Reshaping an antibody interface on a carrier domain

An aspartate stands in a surface loop of the target, followed by a proline and three threonines, with charged helices on either side. The target is a carrier domain-containing protein from Saccharothrix, possibly a single domain of it, and the binder is an antibody Fv. All structures and binding effects here are inferred by computation rather than observed.

Target sequence: MGTTPSPAELAGLISRCTGVAVTDRQLADPTTTFSDLGIDSLGLMGVLAELKRSHGVHRDVEMNTEHTPRELLAVLGQEVAR

Starting antibody: VH: QVQLKQSGAELVRPGASVKLSCKASGYNFTSYYMNWLKKRPGQGLEWIARISPQRGKAYYNENFKDKATLTAEKSSSNVYMQLSSLTSEDSAVYFCARDIGEYDYDLTFGLDVWGTGTTVTVSS VL: DIVMTQSQKFMSTSGGDRVSITCKTSQNVASTLAWFQQKPGQSPKLLIYSASNRHTGVSDRFTGSGSGTEFIFTISYAQSEDLADYFCHQEFKVPFTFGAGTKLELK

Here is the predicted structure of the unmutated complex.
Amino acid sequence: MGTTPSPAELAGLISRCTGVAVTDRQLADPTTTFSDLGIDSLGLMGVLAELKRSHGVHRDVEMNTEHTPRELLAVLGQEVAR
Amino acid sequence: QVQLKQSGAELVRPGASVKLSCKASGYNFTSYYMNWLKKRPGQGLEWIARISPQRGKAYYNENFKDKATLTAEKSSSNVYMQLSSLTSEDSAVYFCARDIGEYDYDLTFGLDVWGTGTTVTVSS
Amino acid sequence: DIVMTQSQKFMSTSGGDRVSITCKTSQNVASTLAWFQQKPGQSPKLLIYSASNRHTGVSDRFTGSGSGTEFIFTISYAQSEDLADYFCHQEFKVPFTFGAGTKLELK
């Protein structure tokens, strides 16, 4: 069983895993990528791993640094709704 | 006073390329996304792409990915759009337009300042 | 792509009446919806951003409402200067898309 993190929870998780502070605009913007935020592949992998542990994400989420935090939130929302 | 000045009308032959410019003034150029849009008579506006002038990174409508290339020049506060392999379907008015909010700070969406448009005519 | 549907291509006014234009979206766009006015030979002018916020300098006769998939733009007291094309625009999902427009005409 998994839960969808709120935008605030995701921002906090990103900060803990990568040290990068993310603004509300950056979370909502459809084009701002993890790479644009200065998050590298190792940092993103850490974020995805922590989501599995803390929010019970049931399947591997395929993301790379050219995806956006907003896309991640959308995918997690789809997972819960299914 | 926030202003976007676009380059003049272009008459070009099929198969050629053209480079349109949009010069920004009156605001912090690197803090706002810049967009390019296409308007043909009798049709709605089409979004082509946006660029972050701060990072020089552009984000494209998939339909224009092989047609348009956006660049930004911070020193002159210019954004450029090059259109390649021109056909009659590329004949249109092209607008640049700025996002309303600073992309790092404001949770706002809209295009608040528009250029006057550049007419491109591709002759047969 | 998110399709933006404005069902009325034309609307008529005698002046002084209330005019409402609907924009329906094929997907939920939350409140990331803007309304524009365009007069012949001019660039579009932003009237409403983020569904319901009036842009600086825009008359309070113009209002926007709605969220999700249905949005309404209203002119509370139409004037001759309001004769123009009006269209909605979403910035929720790439590619950003526009409605085809509704032309407000004089009866």
């Amino acid at each position: 069983m998994g839960t969808t993190p709120s935008p605030a929870e995701l921002a906090g998780l990103i900060s803990r895993c990568t040290g990068v502070a993310v603004t509300d605009r950056q979370l909502a913007d459809p084009t701002t990528t993890f790479s644009d935020l200065g998050i590298d592949s190792l940092g993103l992998m850490g974020v995805l791993a922590e989501l599995k542990r803390s929010h019970g994400v049931h399947r591997d989420v395929e993301m790379n640094t050219e995806h956006t935090p907003r896309e991640l939130l959308a995918v997690l929302g789809q997972e819960v709704a299914r | 006073q926030v202003q976007l000045k676009q380059s003049g009308a272009e008459l070009v032959r099929p198969g050629a390329s053209v480079k349109l410019s949009c010069k920004a003034s009156g605001y912090n150029f690197t803090s706002y996304y810049m967009n390019w849009l296409k308007k043909r008579p009798g049709q709605g506006l089409e979004w082509i792409a946006r660029i972050s002038p701060q990072r020089g990174k552009a984000y494209y409508n998939e339909n224009f990915k092989d047609k348009a290339t956006l660049t930004a020049e911070k020193s002159s506060s210019n954004v450029y759009m090059q259109l390649s392999s021109l056909t009659s379907e590329d004949s249109a008015v092209y607008f640049c337009a700025r996002d309303i909010g600073e992309y790092d700070y404001d949770l706002t969406f809209g295009l608040d300042v528009w250029g006057t448009g550049t007419t491109v005519t591709v002759s047969s | 792509d998110i399709v933006m549907t404005q069902s009325q291509k034309f609307m008529s006014t005698s002046g002084g009446d209330r005019v409402s234009i609907t924009c329906k979206t094929s997907q939920n766009v939350a409140s990331t919806l803007a309304w524009f006015q365009q007069k012949p030979g001019q660039s579009p002018k932003l009237l409403i951003y983020s569904a319901s916020n009036r842009h600086t300098g825009v008359s309070d006769r113009f209002t926007g409402s709605g969220s999700g998939t249905e949005f309404i733009f209203t002119i509370s007291y139409a004037q001759s200067e309001d004769l123009a094309d009006y269209f909605c625009h979403q910035e929720f999902k790439v590619p950003f898309t526009f409605g085809a427009g509704t032309k407000l005409e004089l009866k």

Numbering runs sequentially along each chain. Antibody residues are marked VH or VL, and unmarked residues belong to the target. Each mutant is made from, and compared with, the working design, which at first is the starting antibody.

Mutant 1. Carrying VH R55N, the antibody is predicted to bind about as strongly as the working design. The CDR-H2 arginine rests against D36, whereas the shorter asparagine makes no lasting contact. VH Y33 also moves its hydrogen bond from T32 to D29. The arginine's contact seems dispensable, but the change is not kept.

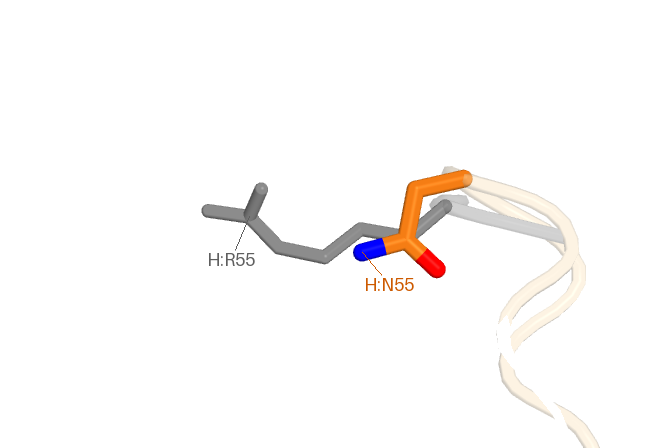
VH R55N, with the old binder laid onto the new pose and no target residue near enough to draw; close-ups show old side chains gray, new ones orange and target residues blue. Each close-up shows one of several predicted models, with close polar atoms joined by dashes; some don't hold up in repeat predictions, and the text doesn't count them.

Mutant 2. VH R50G is predicted to impair binding severely. This CDR-H2 arginine forms a salt bridge with D29 and both hydrogen-bonds to and leans on T31, despite lying near the positive R25. Glycine has no side chain to do this work, and the mutant cannot be placed reliably on the target. Arginine stays.

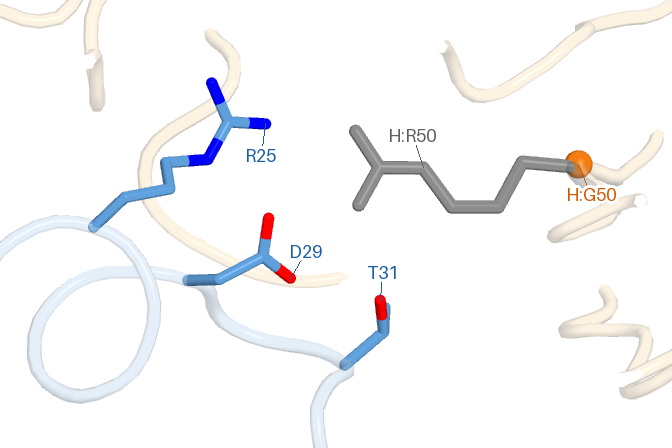
VH R50G laid onto the earlier design's pose, with target R25, D29 and T31.

Mutant 3. For VL K93L, the expectation is a large gain in affinity. The CDR-L3 lysine only grazes R70, while leucine settles against R70, E71 and A74 on a target helix. It probably covers the alanine and the nonpolar stems of the charged residues, and it removes a positive charge near R70. Although VH D99 loses its salt bridge to R25 in this model, the mutant becomes the working design.

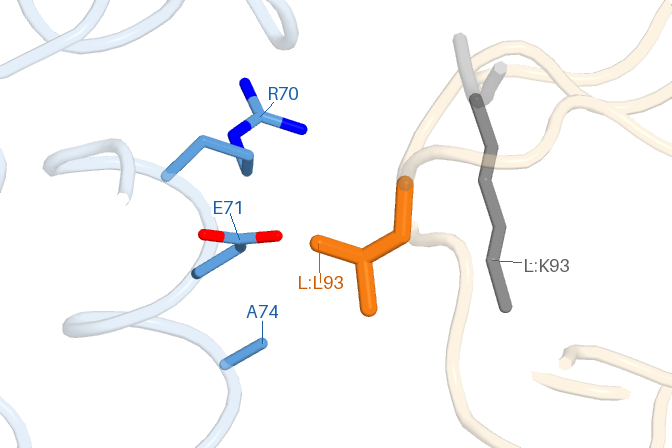
VL K93L with target R70, E71 and A74.

Mutant 4. The interface with VH Y59R is predicted to be poorer than that of the working design. The CDR-H2 tyrosine lies against T31 and hydrogen-bonds to D36. Arginine keeps the T31 contact but trades that bond for a salt bridge to E71. The new charge pair apparently cannot replace the tyrosine's fit, and the change is dropped.

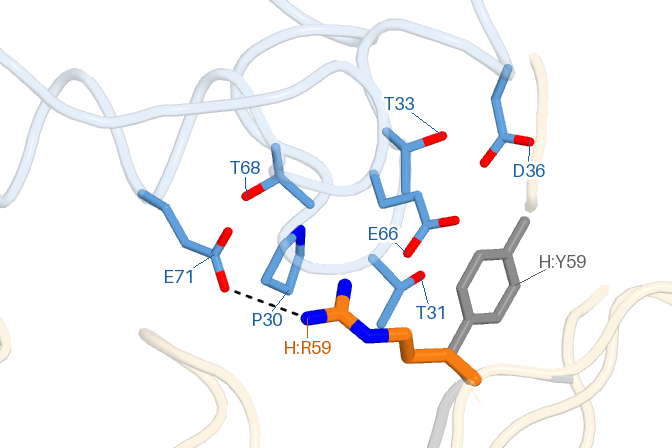
VH Y59R with target residues including T31, D36 and E71.

Mutant 5. Calculations indicate that VH Y33H disfavors complex formation. In CDR-H1, tyrosine both touches D29 and hydrogen-bonds to it. Histidine merely brushes D29 and T31, probably because it lacks the reach of the phenolic hydroxyl, and the salt bridge from VH R55 to D36 also goes. Tyrosine is retained.

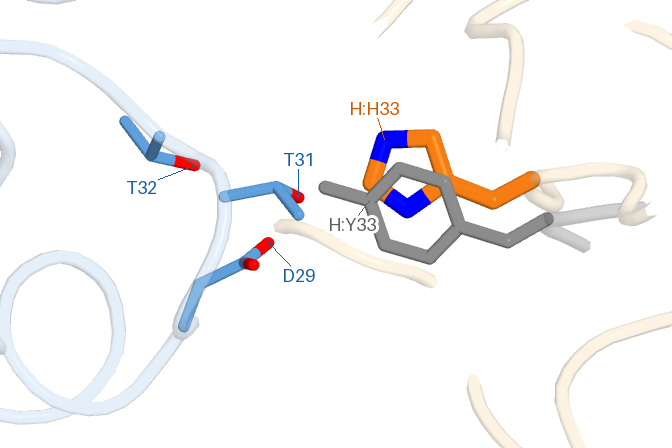
VH Y33H with target D29, T31 and T32.

Mutant 6. With VL L93F, the modelled interaction matches that of the working design. Phenylalanine keeps leucine's contacts with R70 and A74 but not with E71, while CDR-H3 adds contacts with D24 and R25. The helix face seems to accept either an aliphatic or an aromatic group. Leucine remains.

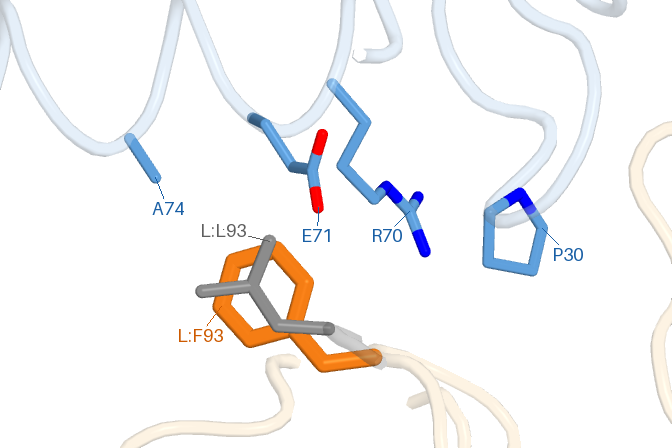
VL L93F with target P30, R70, E71 and A74.

Mutant 7. VH Y33W appears, in the model, to impair binding. Tryptophan gives up tyrosine's hydrogen bond and close contact with D29 and only skims D29 and T31. VH R55 and VH K57 each lose an interaction with D36. A larger ring thus seems no substitute for a well-placed hydroxyl, and the change is discarded.

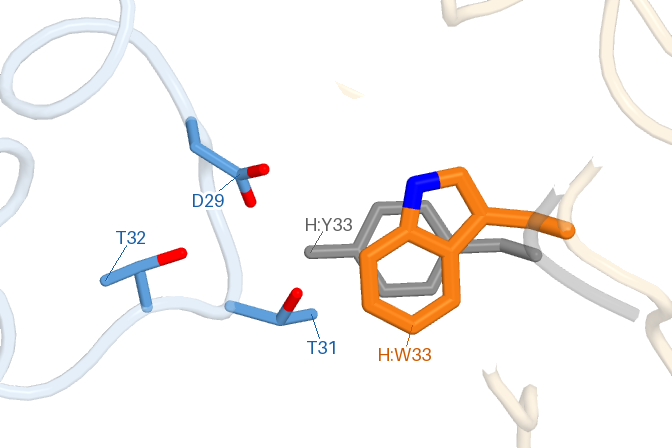
VH Y33W with target D29, T31 and T32.

Mutant 8. The forecast for VH Y33K is a loss in affinity. Lysine replaces the tyrosine's contacts with a salt bridge to D29, but VH R50 loses its hold on T31. A second cation at this aspartate may disturb the arginine already there. Tyrosine stays, having outperformed every replacement tried, which suggests that its ring and hydroxyl work together.

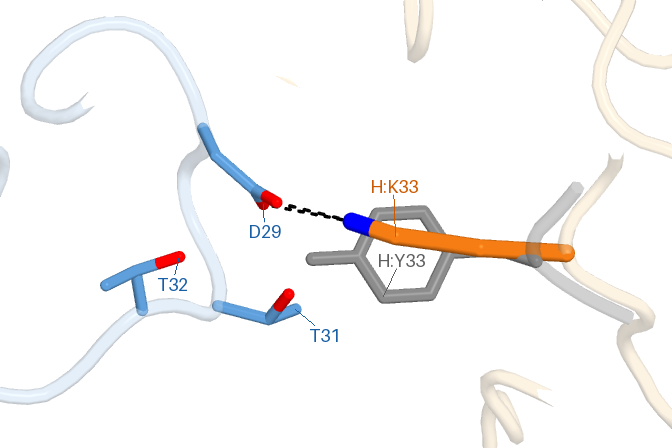
VH Y33K with target D29, T31 and T32.

Mutant 9. With VH R50M, the computed interface is much worse than that of the working design. Methionine offers much of arginine's length, but neither its charge for D29 nor its hydrogen-bond donors for T31. No dependable arrangement of the complex emerges, so filling the space appears insufficient. The change is set aside.

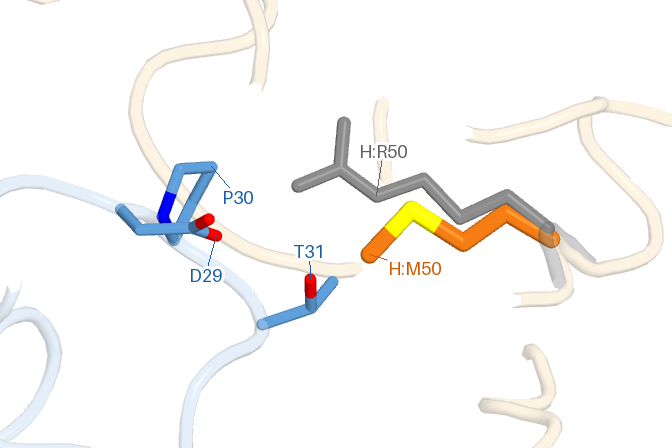
VH R50M laid onto the earlier design's pose, with target D29, P30 and T31.

Mutant 10. Calculations indicate that VH Y103I favors complex formation. The CDR-H3 tyrosine has only a glancing contact with D29, and isoleucine has no persistent contact at all. Elsewhere, VH Y33 gains a hydrogen bond to T32, while VH R55 exchanges its D36 salt bridge for simple contact and VL L93 leaves A74. These shifts do not clearly explain the gain, which may arise through the loop's shape. The mutant becomes the working design.

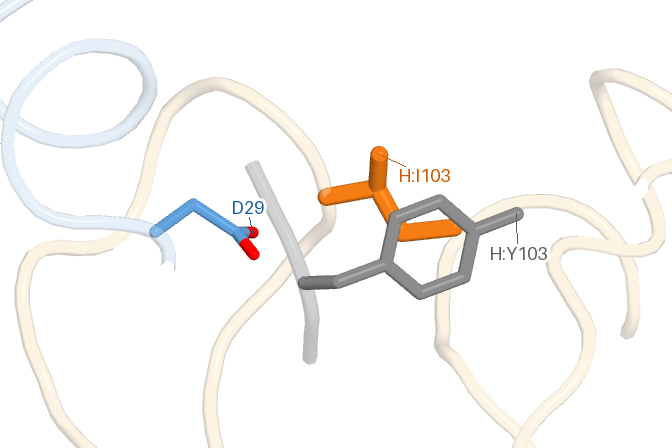
VH Y103I with target D29.

Mutant 11. Carrying VL F92Y, the antibody is expected to bind as well as the working design. Either CDR-L3 ring lies against R70, a common pairing of aromatic and arginine side chains. VL L93 regains A74, but the added hydroxyl finds no partner on the target. Phenylalanine is kept.

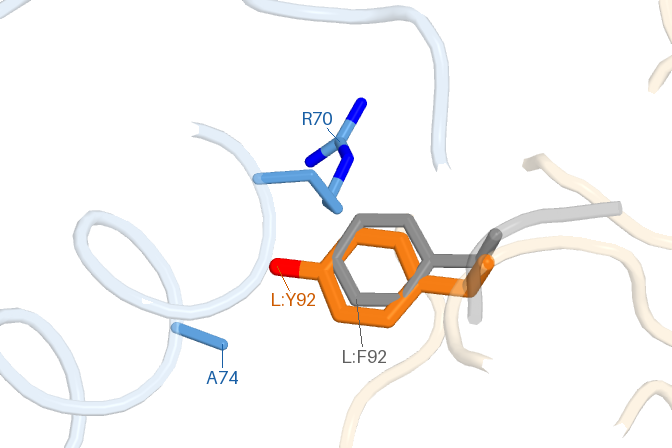
VL F92Y with target R70 and A74.

Mutant 12. VH D106T has no appreciable predicted effect on binding. The CDR-H3 aspartate makes a backbone hydrogen bond with R25, which threonine scarcely reaches. VH Y105 forms such a bond instead, and VH K57 gains a hydrogen bond to T33, while VH D99 loses its R25 salt bridge and VH D104 its bond to T23. The exchanges seem to balance, and aspartate stays.

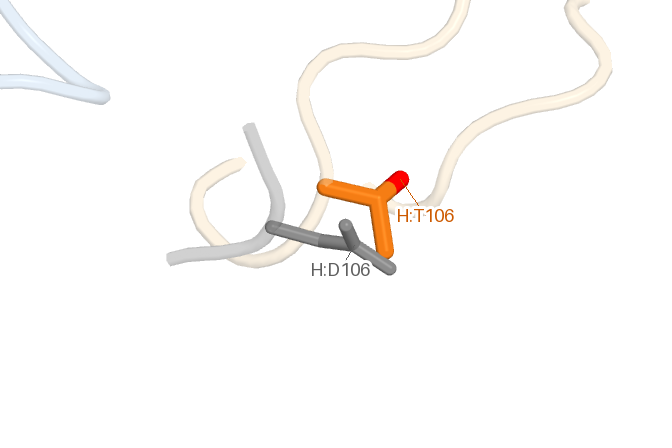
VH D106T, with no target residue near enough to draw.

Mutant 13. For VL F96L, the prediction is a gain in affinity. Phenylalanine and leucine at this CDR-L3 position both sit against P30, and no other contact changes. The contacts therefore leave the gain unexplained, though the smaller, branched side chain may fit the proline ring more comfortably. This mutant is carried forward as the working design.

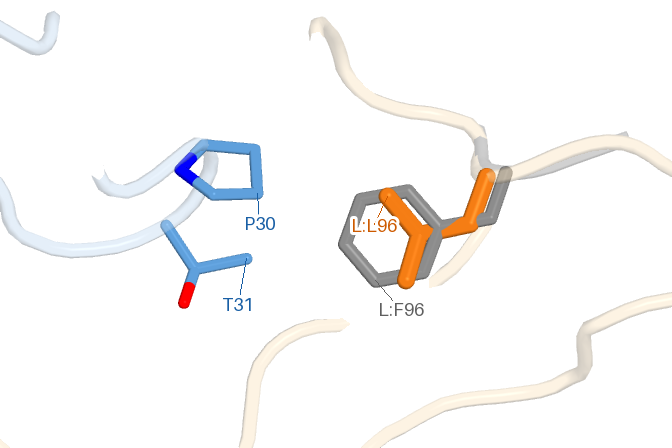
VL F96L with target P30 and T31.

Mutant 14. The interface with VL L93K is computed to be far poorer than that of the working design. Restoring the original lysine gives up R70, E71 and A74 for a faint touch on P30. VL T32 gains a hydrogen bond to R70, but CDR-H3 loses bonds to R25 and T23. The reversal supports a preference for a nonpolar side chain here, and leucine stays.

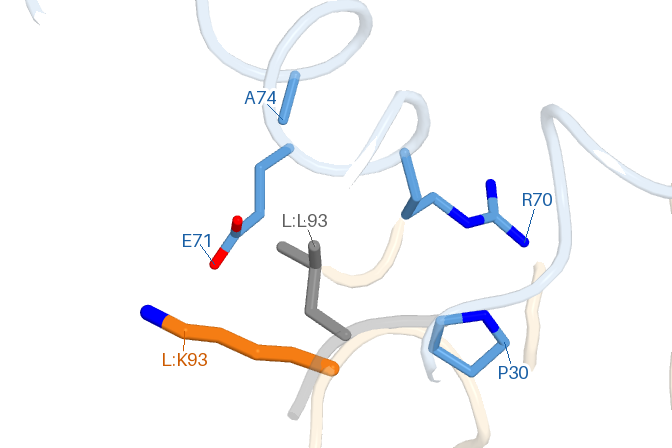
VL L93K with target P30, R70, E71 and A74.

Mutant 15. Calculations indicate that VH F109W is neutral toward complex formation. Tryptophan covers R25 and A28 just as the CDR-H3 phenylalanine does, while VL L93 slips off R70. There seems to be room for the larger ring but no reward for it, so it is not adopted.

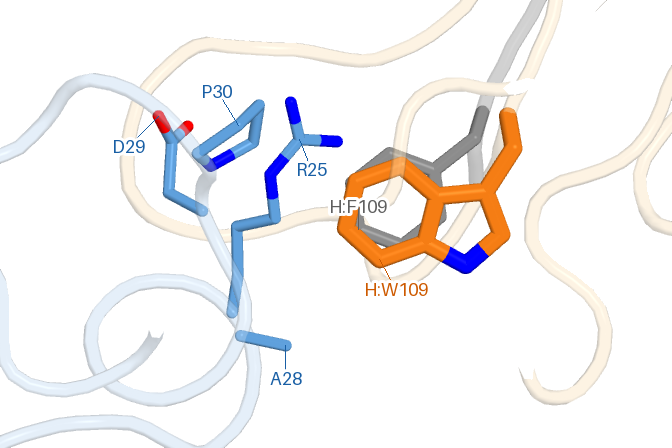
VH F109W with target R25, A28, D29 and P30.

Mutant 16. With VH R50N, the predicted interaction is much weaker than that of the working design. Asparagine preserves the hydrogen bond and contact with T31 and removes the like charge near R25, but it cannot form the D29 salt bridge. VH R55 and VH Y59 also lose D36, and new contacts with D29, T31 and T33 do not compensate. Every replacement tried here lacks the positive charge and fares far worse, which points to the salt bridge as an anchor. Arginine is retained.

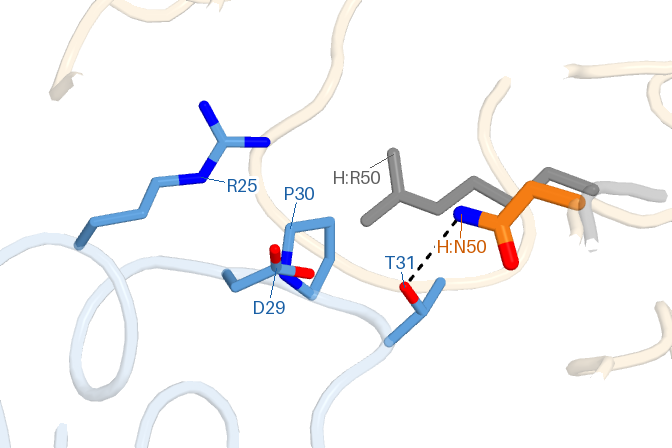
VH R50N with target R25, D29, P30 and T31.

Mutant 17. VH Y59W is predicted to impair binding. Tryptophan keeps the T31 contact and the D36 hydrogen bond, and adds a bond to the T31 backbone. However, it no longer lies against D36, and VH K57 loses its salt bridge to E66. As with arginine here, an added polar bond seems not to make up for the tyrosine's fit. The change is dropped.

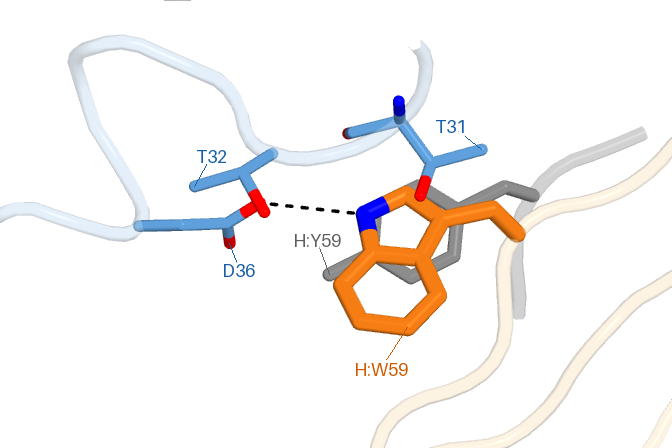
VH Y59W with target T31, T32 and D36.

The best design overall is mutant 13, which combines VL K93L, VH Y103I and VL F96L. It is predicted to bind far better than the starting antibody, and its interface is modelled with confidence.

Final antibody: VH: QVQLKQSGAELVRPGASVKLSCKASGYNFTSYYMNWLKKRPGQGLEWIARISPQRGKAYYNENFKDKATLTAEKSSSNVYMQLSSLTSEDSAVYFCARDIGEIDYDLTFGLDVWGTGTTVTVSS VL: DIVMTQSQKFMSTSGGDRVSITCKTSQNVASTLAWFQQKPGQSPKLLIYSASNRHTGVSDRFTGSGSGTEFIFTISYAQSEDLADYFCHQEFLVPLTFGAGTKLELK

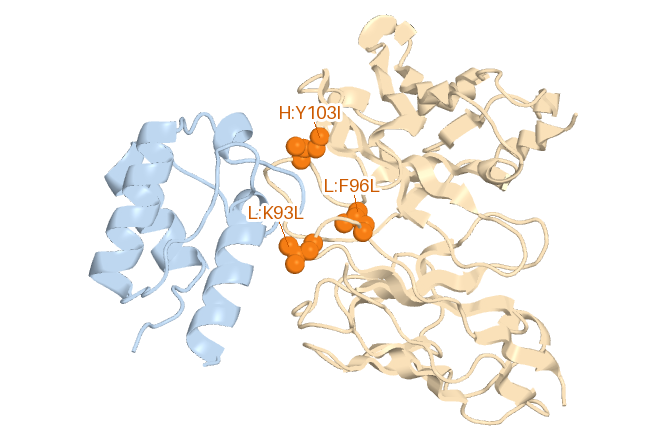
The final complex, with the target pale blue, the binder pale orange and side chains that differ from the start as orange spheres.

Against this target, the predictions favor a precise polar grip on the loop from D29 to T32: arginine at VH 50 for D29 and T31, tyrosine at VH 33 for D29 and T32, and tyrosine at VH 59 for T31 and nearby D36. VH K57 adds salt bridges to D36 and E66, although its importance is untested.

Around that grip, they favor nonpolar side chains: leucine or phenylalanine at VL 93 for the helix bearing R70 and A74, leucine at VL 96 against P30, and isoleucine over tyrosine at VH 103, without a direct contact. Either aromatic tried serves at VL 92 against R70 and at VH 109 against R25 and A28, and VH 55 and VH 106 tolerate the small polar residues tried.

The predictions argue against an uncharged residue at VH 50, lysine at VL 93, and trading the tyrosines at VH 33 or VH 59 for bigger rings or new salt bridges.